# A nanobody against a TonB C-terminal domain

The starting design was a 125-residue nanobody that sat across a helix and a neighboring loop of its target, a TonB C-terminal domain-containing protein from unclassified Candidatus Hydrogenedentes. None of these binders was made or assayed; all structures and binding effects were computed.

Target sequence: MARTPVRAERSEAKIVERLPTELDVWGSLVQRKVERLWVVPGGIALDAEETTAEVSFVVDRDGNLVGDPIIIKHASDLRLGESGLRAILLAAPFPPLPESFARSQQRVVYGFSLHR

Starting nanobody: QVQLQESGGGLVQPGGSLRLSCAASGFTISLYVMGWFRQAPGKEREFVAASNWLLGRTNYADSVKGRFTISTDNAKNTVYLQMNSLNSGDTAVYYCAAGSLRGLASFRSKNIAYWGQGTQVTVSS

Computed backbone of the complex, before any changes:
């Protein structure tokens, strides 16, 4: 079976920790906002051992960040996580949590990846 | 384990220059807003300068604009304050500080996570 050649560099920014189902629409809005603001660092080696960074943050009911976002998984090139952190800071405030959602805060884990 | 260590203070004549350094350990300066405060005898500690490296933004107290420059060297995990055209009003203990990434407007003494011990700057003829 012949395989289609893998495309060159791809970048991906997405929520990687599953959200409660009530937040599916909200999560899509968050992803749209972050994707627009993420500037992928140039010159990151795609053959590096790790090309994914993850950033954790907490959002309150009004969409404001609670505390600082934190890089919880580092890529081999530290600039990847820094670029994700910058995108999260610029994206805040996020859309408000739905009024029907029971909790007053929600943790989000966001992945920033480069693929071959 | 977290430490901010200032250096470069001293005695200087009016119109002179000094460069303050702040070496950080136990955390990465690019992930904080880094800055400087100062406290003159008998006065409250006041903001001098701050840098949010991730966002490429700096802010200065009006009294030091044009004379002082904050900069960072992330490879050395060190923050600098270049102080030019010094006058007697600049005499103070200068403190390095690290605060929340949520913007320069929130860089106030009550919001600081880590403080240095301070370094004395004295401007006298």
């Amino acid at each position: 079976m012949a395989r289609t050649p893998v495309r060159a560099e791809r970048s991906e920014a997405k929520i990687v920790e599953r959200l409660p189902t009530e937040l599916d629409v909200w999560g899509s809005l968050v992803q749209r906002k972050v994707e627009r603001l993420w500037v992928v660092p140039g010159g990151i080696a795609l053959d590096a051992e790790e090309t994914t960074a993850e950033v954790s943050f907490v959002v309150d009911r009004d969409g404001n960040l609670v505390g600082d976002p934190i890089i919880i998984k580092h890529a081999s090139d530290l600039r990847l996580g820094e670029s994700g952190l910058r995108a999260i800071l610029l994206a805040a405030p996020f859309p408000p949590l739905p009024e029907s959602f029971a909790r007053s805060q929600q943790r989000v884990v966001y992945g920033f990846s480069l693929h071959r | 384990q977290v430490q901010l260590q200032e250096s470069g203070g001293g005695l200087v004549q009016p119109g002179g220059s000094l460069r303050l350094s702040c070496a950080a350990s136990g955390f990465t300066i690019s992930l904080y807003v880094m800055g400087w405060f100062r406290q003159a005898p008998g006065k409250e500690r006041e903001f001098v300068a701050a840098s949010n490296w991730l966002l490429g933004r700096t802010n200065y107290a009006d009294s030091v604009k044009g004379r002082f420059t904050i900069s960072t060297d992330n490879a050395k995990n060190t923050v600098y304050l270049q102080m030019n055209s010094l006058n007697s009003g600049d005499t103070a203990v200068y403190y390095c500080a690290a605060g929340s990434l949520r913007g320069l407007a929130s860089f106030r003494s009550k919001n600081i996570a880590y403080w240095g011990q301070g370094t004395q700057v004295t401007v006298s003829s």

Numbering is sequential along each chain and follows no antibody scheme. On the target helix, binder S30 (CDR1) hydrogen-bonded to E82, binder L54 (CDR2) lay against E82 and L85 with a backbone hydrogen bond to R86, and binder L55 covered L90. In CDR3, S100 and the backbone of L101 hydrogen-bonded to D68 in the target loop. Binder L101 also met target L85 and L89, while binder R102 rested on target G67.

Each mutant was built on the incumbent, the best design so far. All substitutions were in the binder.

## 1. L101W

Tryptophan replaced the leucine spanning target D68, L85 and L89. Predicted engagement was severely impaired. No reliable pose emerged, suggesting that the indole was too bulky for the space between loop and helix.

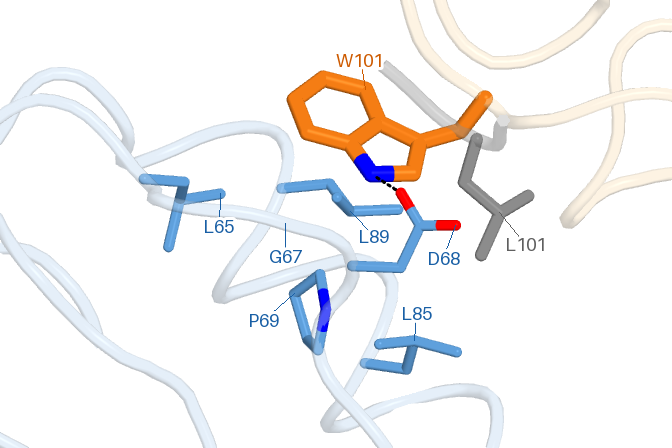
L101W, with the old side chain gray, the new one orange, and target residues including D68, L85 and L89 blue. Here and below, any dashes link polar atoms that lie close in one sampled model; the text goes by what most predictions agree on, which may be fewer bonds.

## 2. N52D/W53S/A105G/A113K

Binder W53 grazed target E82, and the other three lacked steady contacts. The computed effect on binding was strongly unfavorable. The binder could not be placed confidently, which such sparse contacts did not explain.

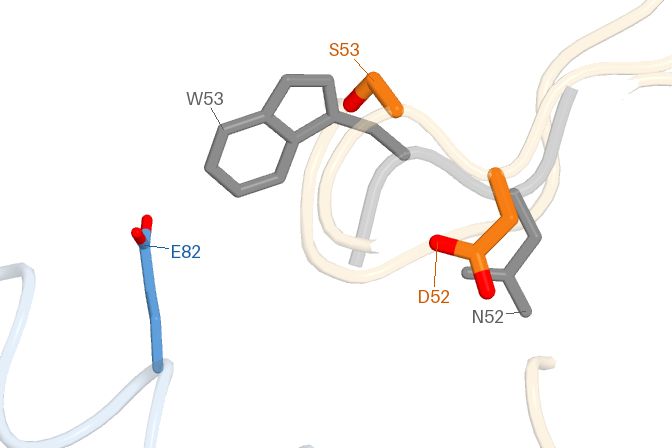
N52D/W53S overlaid on the earlier pose, near target E82.

## 3. T28S/S30T/S106N/K110E

Of these four, only S30 held the target, through its hydrogen bond to E82. Modelled binding came out stronger than the incumbent's, and all four substitutions were carried forward. T30 kept the bond, as threonine retains a hydroxyl, and the others still made no steady contact. No single substitution could be credited.

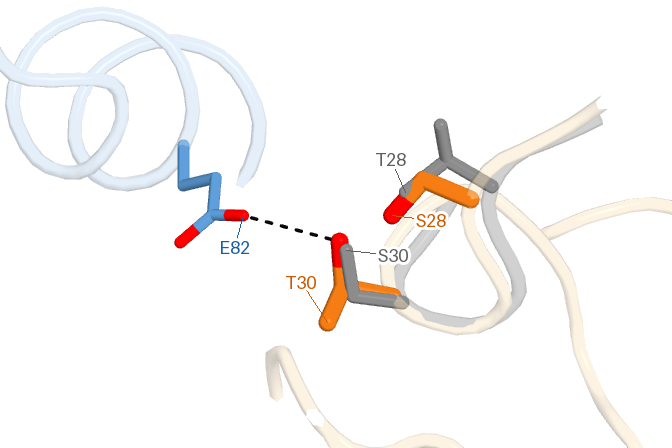
S30T/T28S beside target E82.

## 4. N52A/L101I/N106S

Binder L101 contacted target D68, L85 and L89, whereas N52 and N106 had no steady partner. The mutant showed a predicted gain in affinity and became the incumbent.

I101 kept target L89 but gave up L85 and the backbone bond to D68. Binder L54 gained packing against target R86, and binder L55 against target L89, while binder R102 traded a salt bridge with target D68 for packing against it. The β-branched isoleucine may have reseated the loops, though its effect was not isolated.

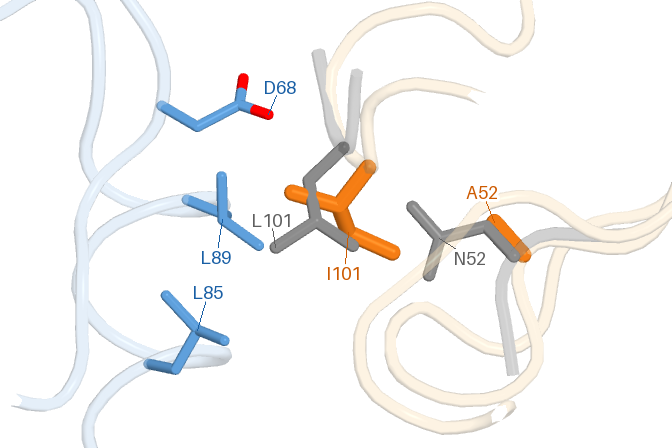
L101I/N52A with target D68, L85 and L89.

## 5. S28G/L55I/S100G/R102Y

Binder S28 brushed target E82, L55 covered target L89 and L90, and S100 bonded to target D68. Binder R102 now hydrogen-bonded to the target backbone at L65 and G67 and lay against L65, D68 and L89. Engagement was expected to suffer greatly. No dependable pose remained, plausibly because two hydrogen-bonding side chains were replaced together.

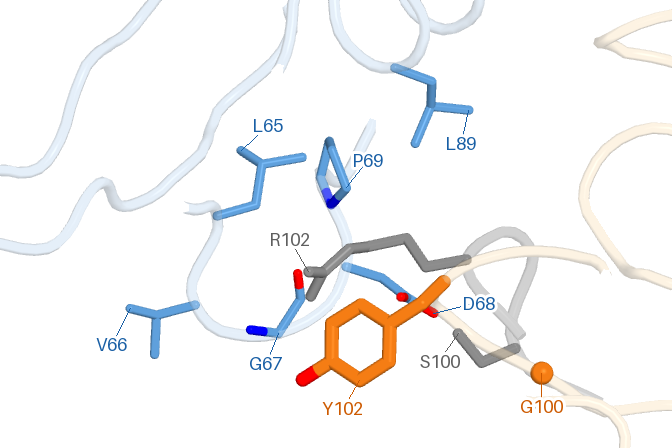
R102Y/S100G overlaid on the earlier pose, with target L65 through P69 and L89.

## 6. S28A/L31F/S100T

Binder S28 and L31 skimmed target E82, with L31 also reaching target I71 and L85; S100 bonded to target D68. The predicted effect was highly unfavorable, and the pose uncertain. Extra bulk at binder position 31 or 100 may have crowded the interface.

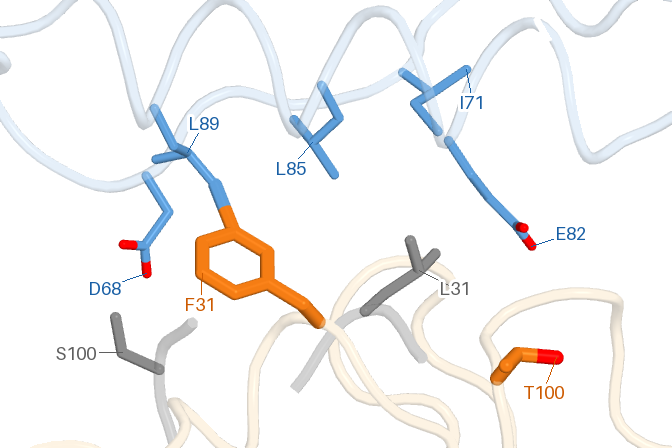
L31F/S100T among target D68, I71, E82, L85 and L89.

## 7. R102K

Lysine replaced the arginine bonded to the target backbone at L65 and G67. Computed binding came out far weaker than the incumbent's, with no trustworthy pose. Positive charge alone was apparently insufficient. Arginine's flat guanidinium can donate hydrogen bonds from several nitrogens, a geometry that lysine's single amine probably could not match.

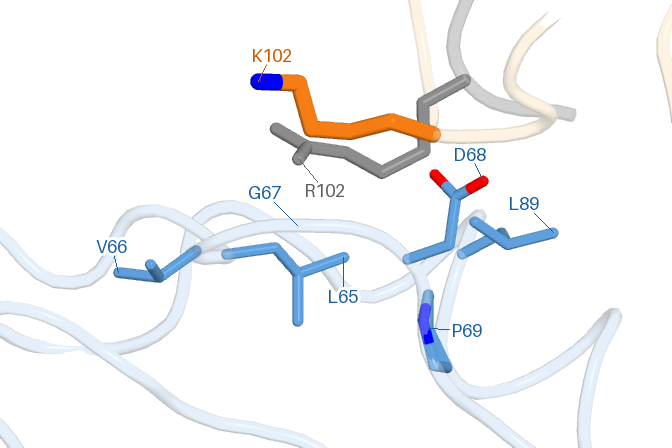
R102K beside target L65 through P69 and L89.

## 8. R57Q

Binder R57 made only glancing contact with target L90. After R57Q, the binder showed a modelled gain in affinity, and the substitution was kept. Q57 had no steady target contact, so no new interaction explained the gain. Removing a positive charge near the helix bearing target R86 may have helped.

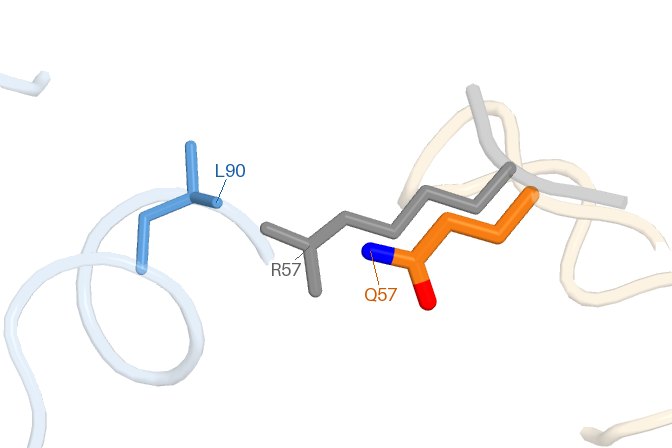
R57Q near target L90.

## 9. S28K/L31S/L55W

Binder S28 and L31 touched the target lightly around E82, while L55 sat on target L89 and L90. Predicted engagement was badly impaired, and no clear placement emerged. Tryptophan may have fitted the leucine patch poorly, although either accompanying substitution could have contributed.

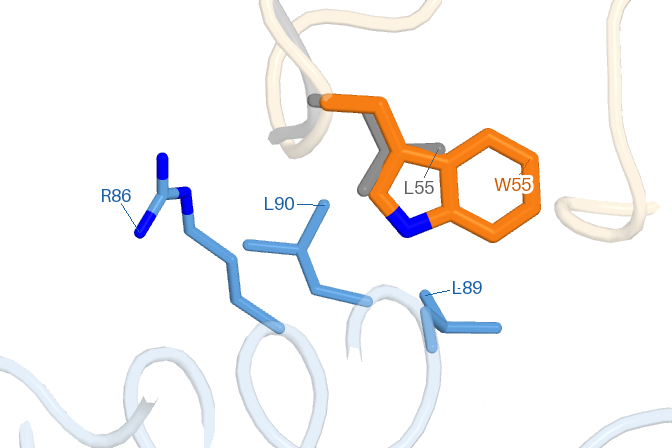
L55W overlaid on the earlier pose, with target R86, L89 and L90.

## 10. I101H

Binder I101 nestled against target D68 and L89. Histidine's computed effect was strongly unfavorable, leaving the pose unresolved. Together with L101W, this suggested that the site preferred an aliphatic side chain to a rigid aromatic ring.

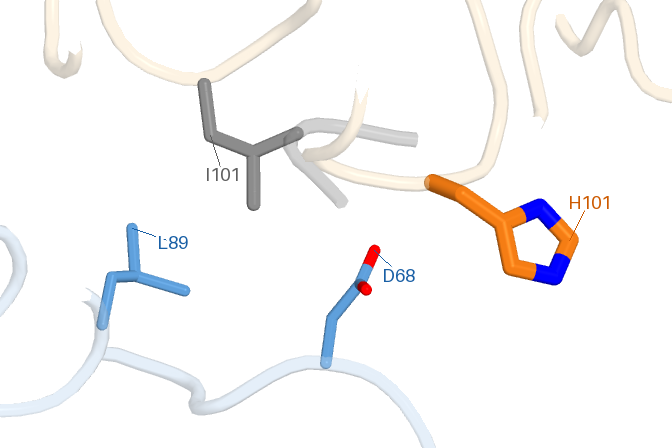
I101H overlaid on the earlier pose, with target D68 and L89.

## 11. V33T

Binder V33 had no steady target contact. With threonine, predicted binding came out about equal, and the incumbent kept its valine. T33 likewise found no partner, so this similarly shaped side chain probably left the interface undisturbed.

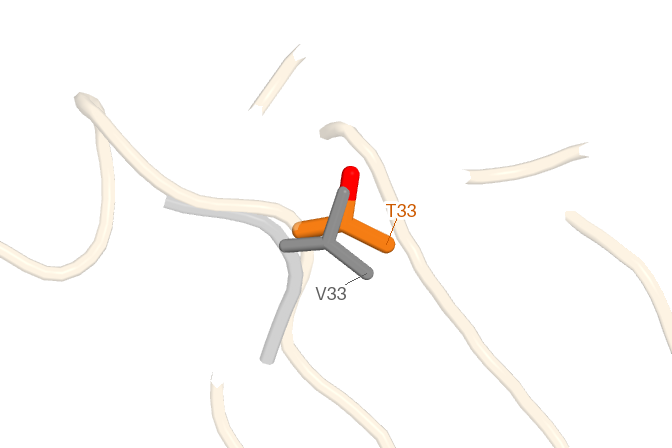
V33T, with no target residue close enough to draw.

## 12. S28T/T30F/S100Y

Binder S28 grazed target E82, T30 bonded to and leaned on it, and S100 bonded to target D68. The mutant showed a large predicted loss in affinity and no reliable pose. Exchanging two small hydroxyl side chains for aromatic ones probably disrupted the bonds to both carboxylates.

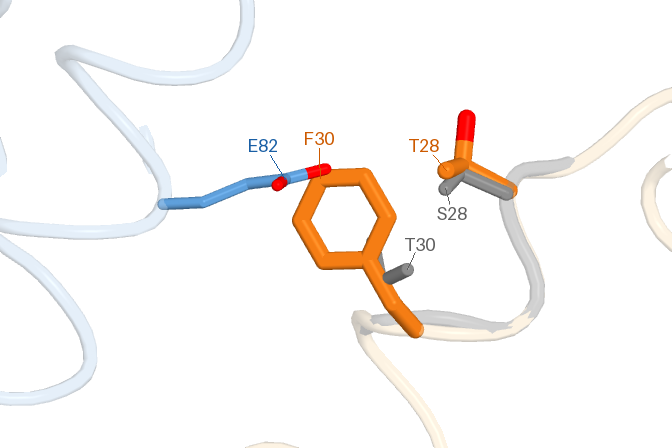
T30F/S28T overlaid on the earlier pose, near target E82.

## 13. L54N

Binder L54 pressed against target E82, L85 and R86, with a backbone bond to R86. With asparagine, engagement was expected to be sharply impaired. The pose became uncertain, likely because a polar amide could not replace leucine's nonpolar packing on the helix, despite its similar size.

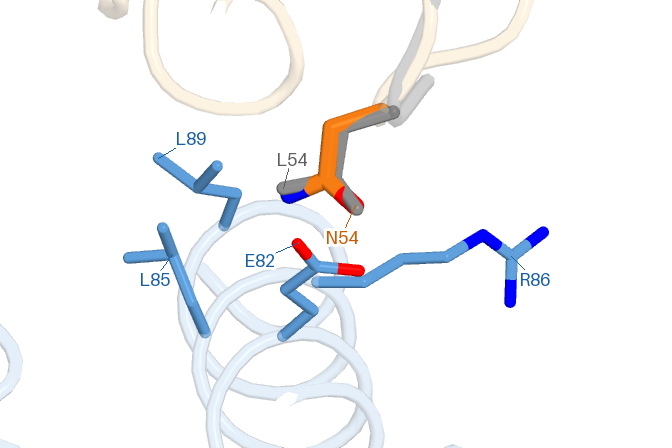
L54N overlaid on the earlier pose, with target E82, L85, R86 and L89.

## 14. T30E/L54V/L55Y/R102A

Binder T30, L54 and L55 lined the target helix from E82 to L90, and R102 held the target loop. The modelled effect was very unfavorable, with no settled pose. Losing the guanidinium and placing a glutamate beside target E82 were both plausible causes, inseparable here from the two leucine substitutions.

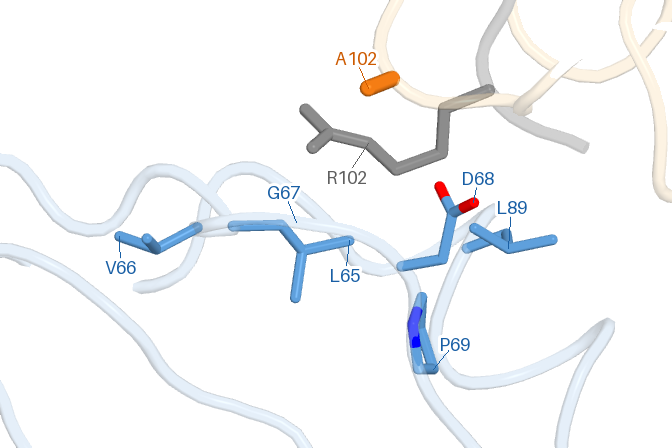
R102A beside target L65 through P69 and L89.

## 15. S28T/A52L/I101L/A105D

Binder S28 brushed target E82, I101 met target D68 and L89, and neither alanine had a steady contact. Predicted binding came out far weaker than the incumbent's.

L101 regained target L85 and the backbone bond to target D68, but left target L89. Binder L54 lost its packing against target R86, and binder R102 lost both its bond and its packing with target L65. The restored bond apparently could not offset these losses.

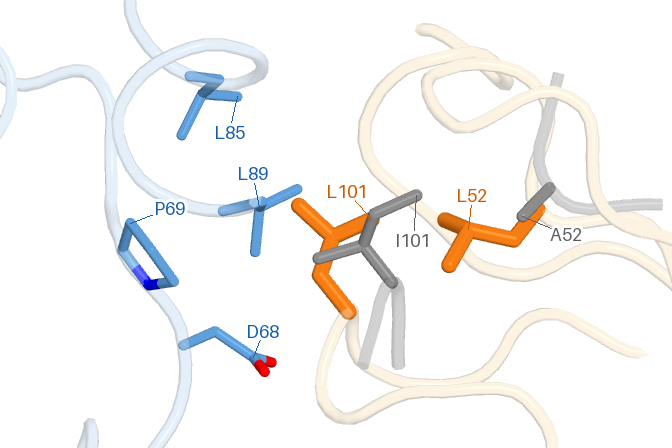
I101L/A52L with target D68, P69, L85 and L89.

## 16. L54F/S100H/R102M

Binder L54 lay on the target helix, while S100 and R102 hydrogen-bonded to the target loop. The mutant showed a steep computed loss in affinity and could not be positioned reliably. Methionine cannot make arginine's side-chain hydrogen bonds, and the two new rings may have added crowding.

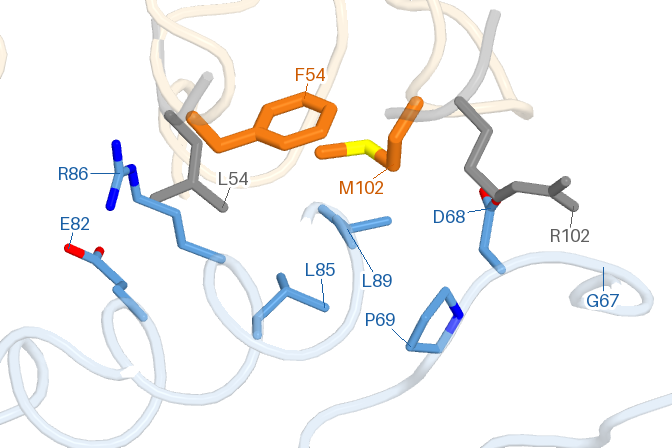
R102M/L54F overlaid on the earlier pose, with target residues including G67, D68, E82, L85 and R86.

## 17. S28T/I101L/S106N

Binder S28 skimmed target E82, I101 rested on target D68 and L89, and S106 had no steady partner. Predicted engagement was greatly impaired.

L101 contacted only target L89, and binder L55 gained target R86. Binder R102 gained a salt bridge to target D68 and contact with target G67, but lost target L89 and its bond to the target L65 backbone. Mutant 15 also carried S28T/I101L and lost that bond, hinting that isoleucine helped position the arginine.

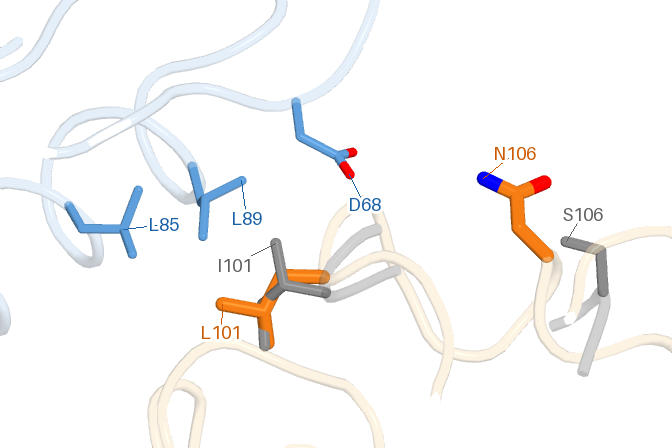
I101L/S106N with target D68, L85 and L89.

## What this target wants from a binder

The best design was mutant 8, which carried T28S/S30T/N52A/R57Q/L101I/K110E relative to the start. It was predicted to bind far better than the starting design, with a confidently modelled interface.

Final nanobody: QVQLQESGGGLVQPGGSLRLSCAASGFSITLYVMGWFRQAPGKEREFVAASAWLLGQTNYADSVKGRFTISTDNAKNTVYLQMNSLNSGDTAVYYCAAGSIRGLASFRSENIAYWGQGTQVTVSS

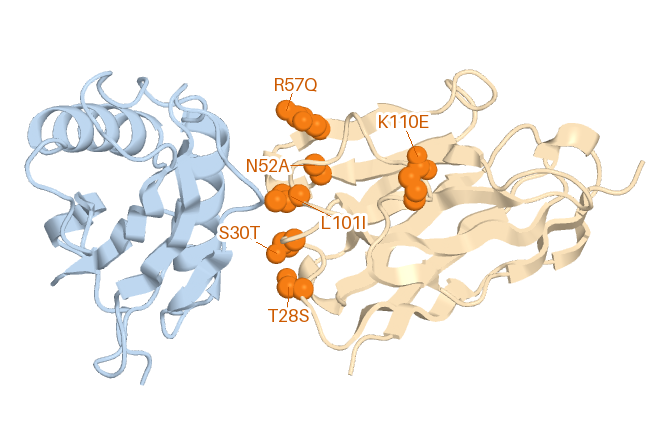
The final complex, with the target pale blue, the binder pale orange, and side chains that differ from the start as orange spheres.

The predictions favored aliphatic side chains along the target helix: binder L54 against target E82, L85 and R86, binder L55 against target L89 and L90, and binder I101 between target L89 and the loop's D68. They favored arginine at binder position 102, apparently more for its hydrogen bonds to the target backbone at L65 and G67 than for a salt bridge. Small hydroxyl side chains suited the acids, with binder T30 at target E82 and binder S100 at target D68.

The clearest things to avoid, each tested alone, were asparagine at binder position 54, tryptophan or histidine at 101, and lysine at 102. The predictions also disfavored aromatic residues at binder positions 30, 54, 55 and 100, but that evidence came only from combined substitutions.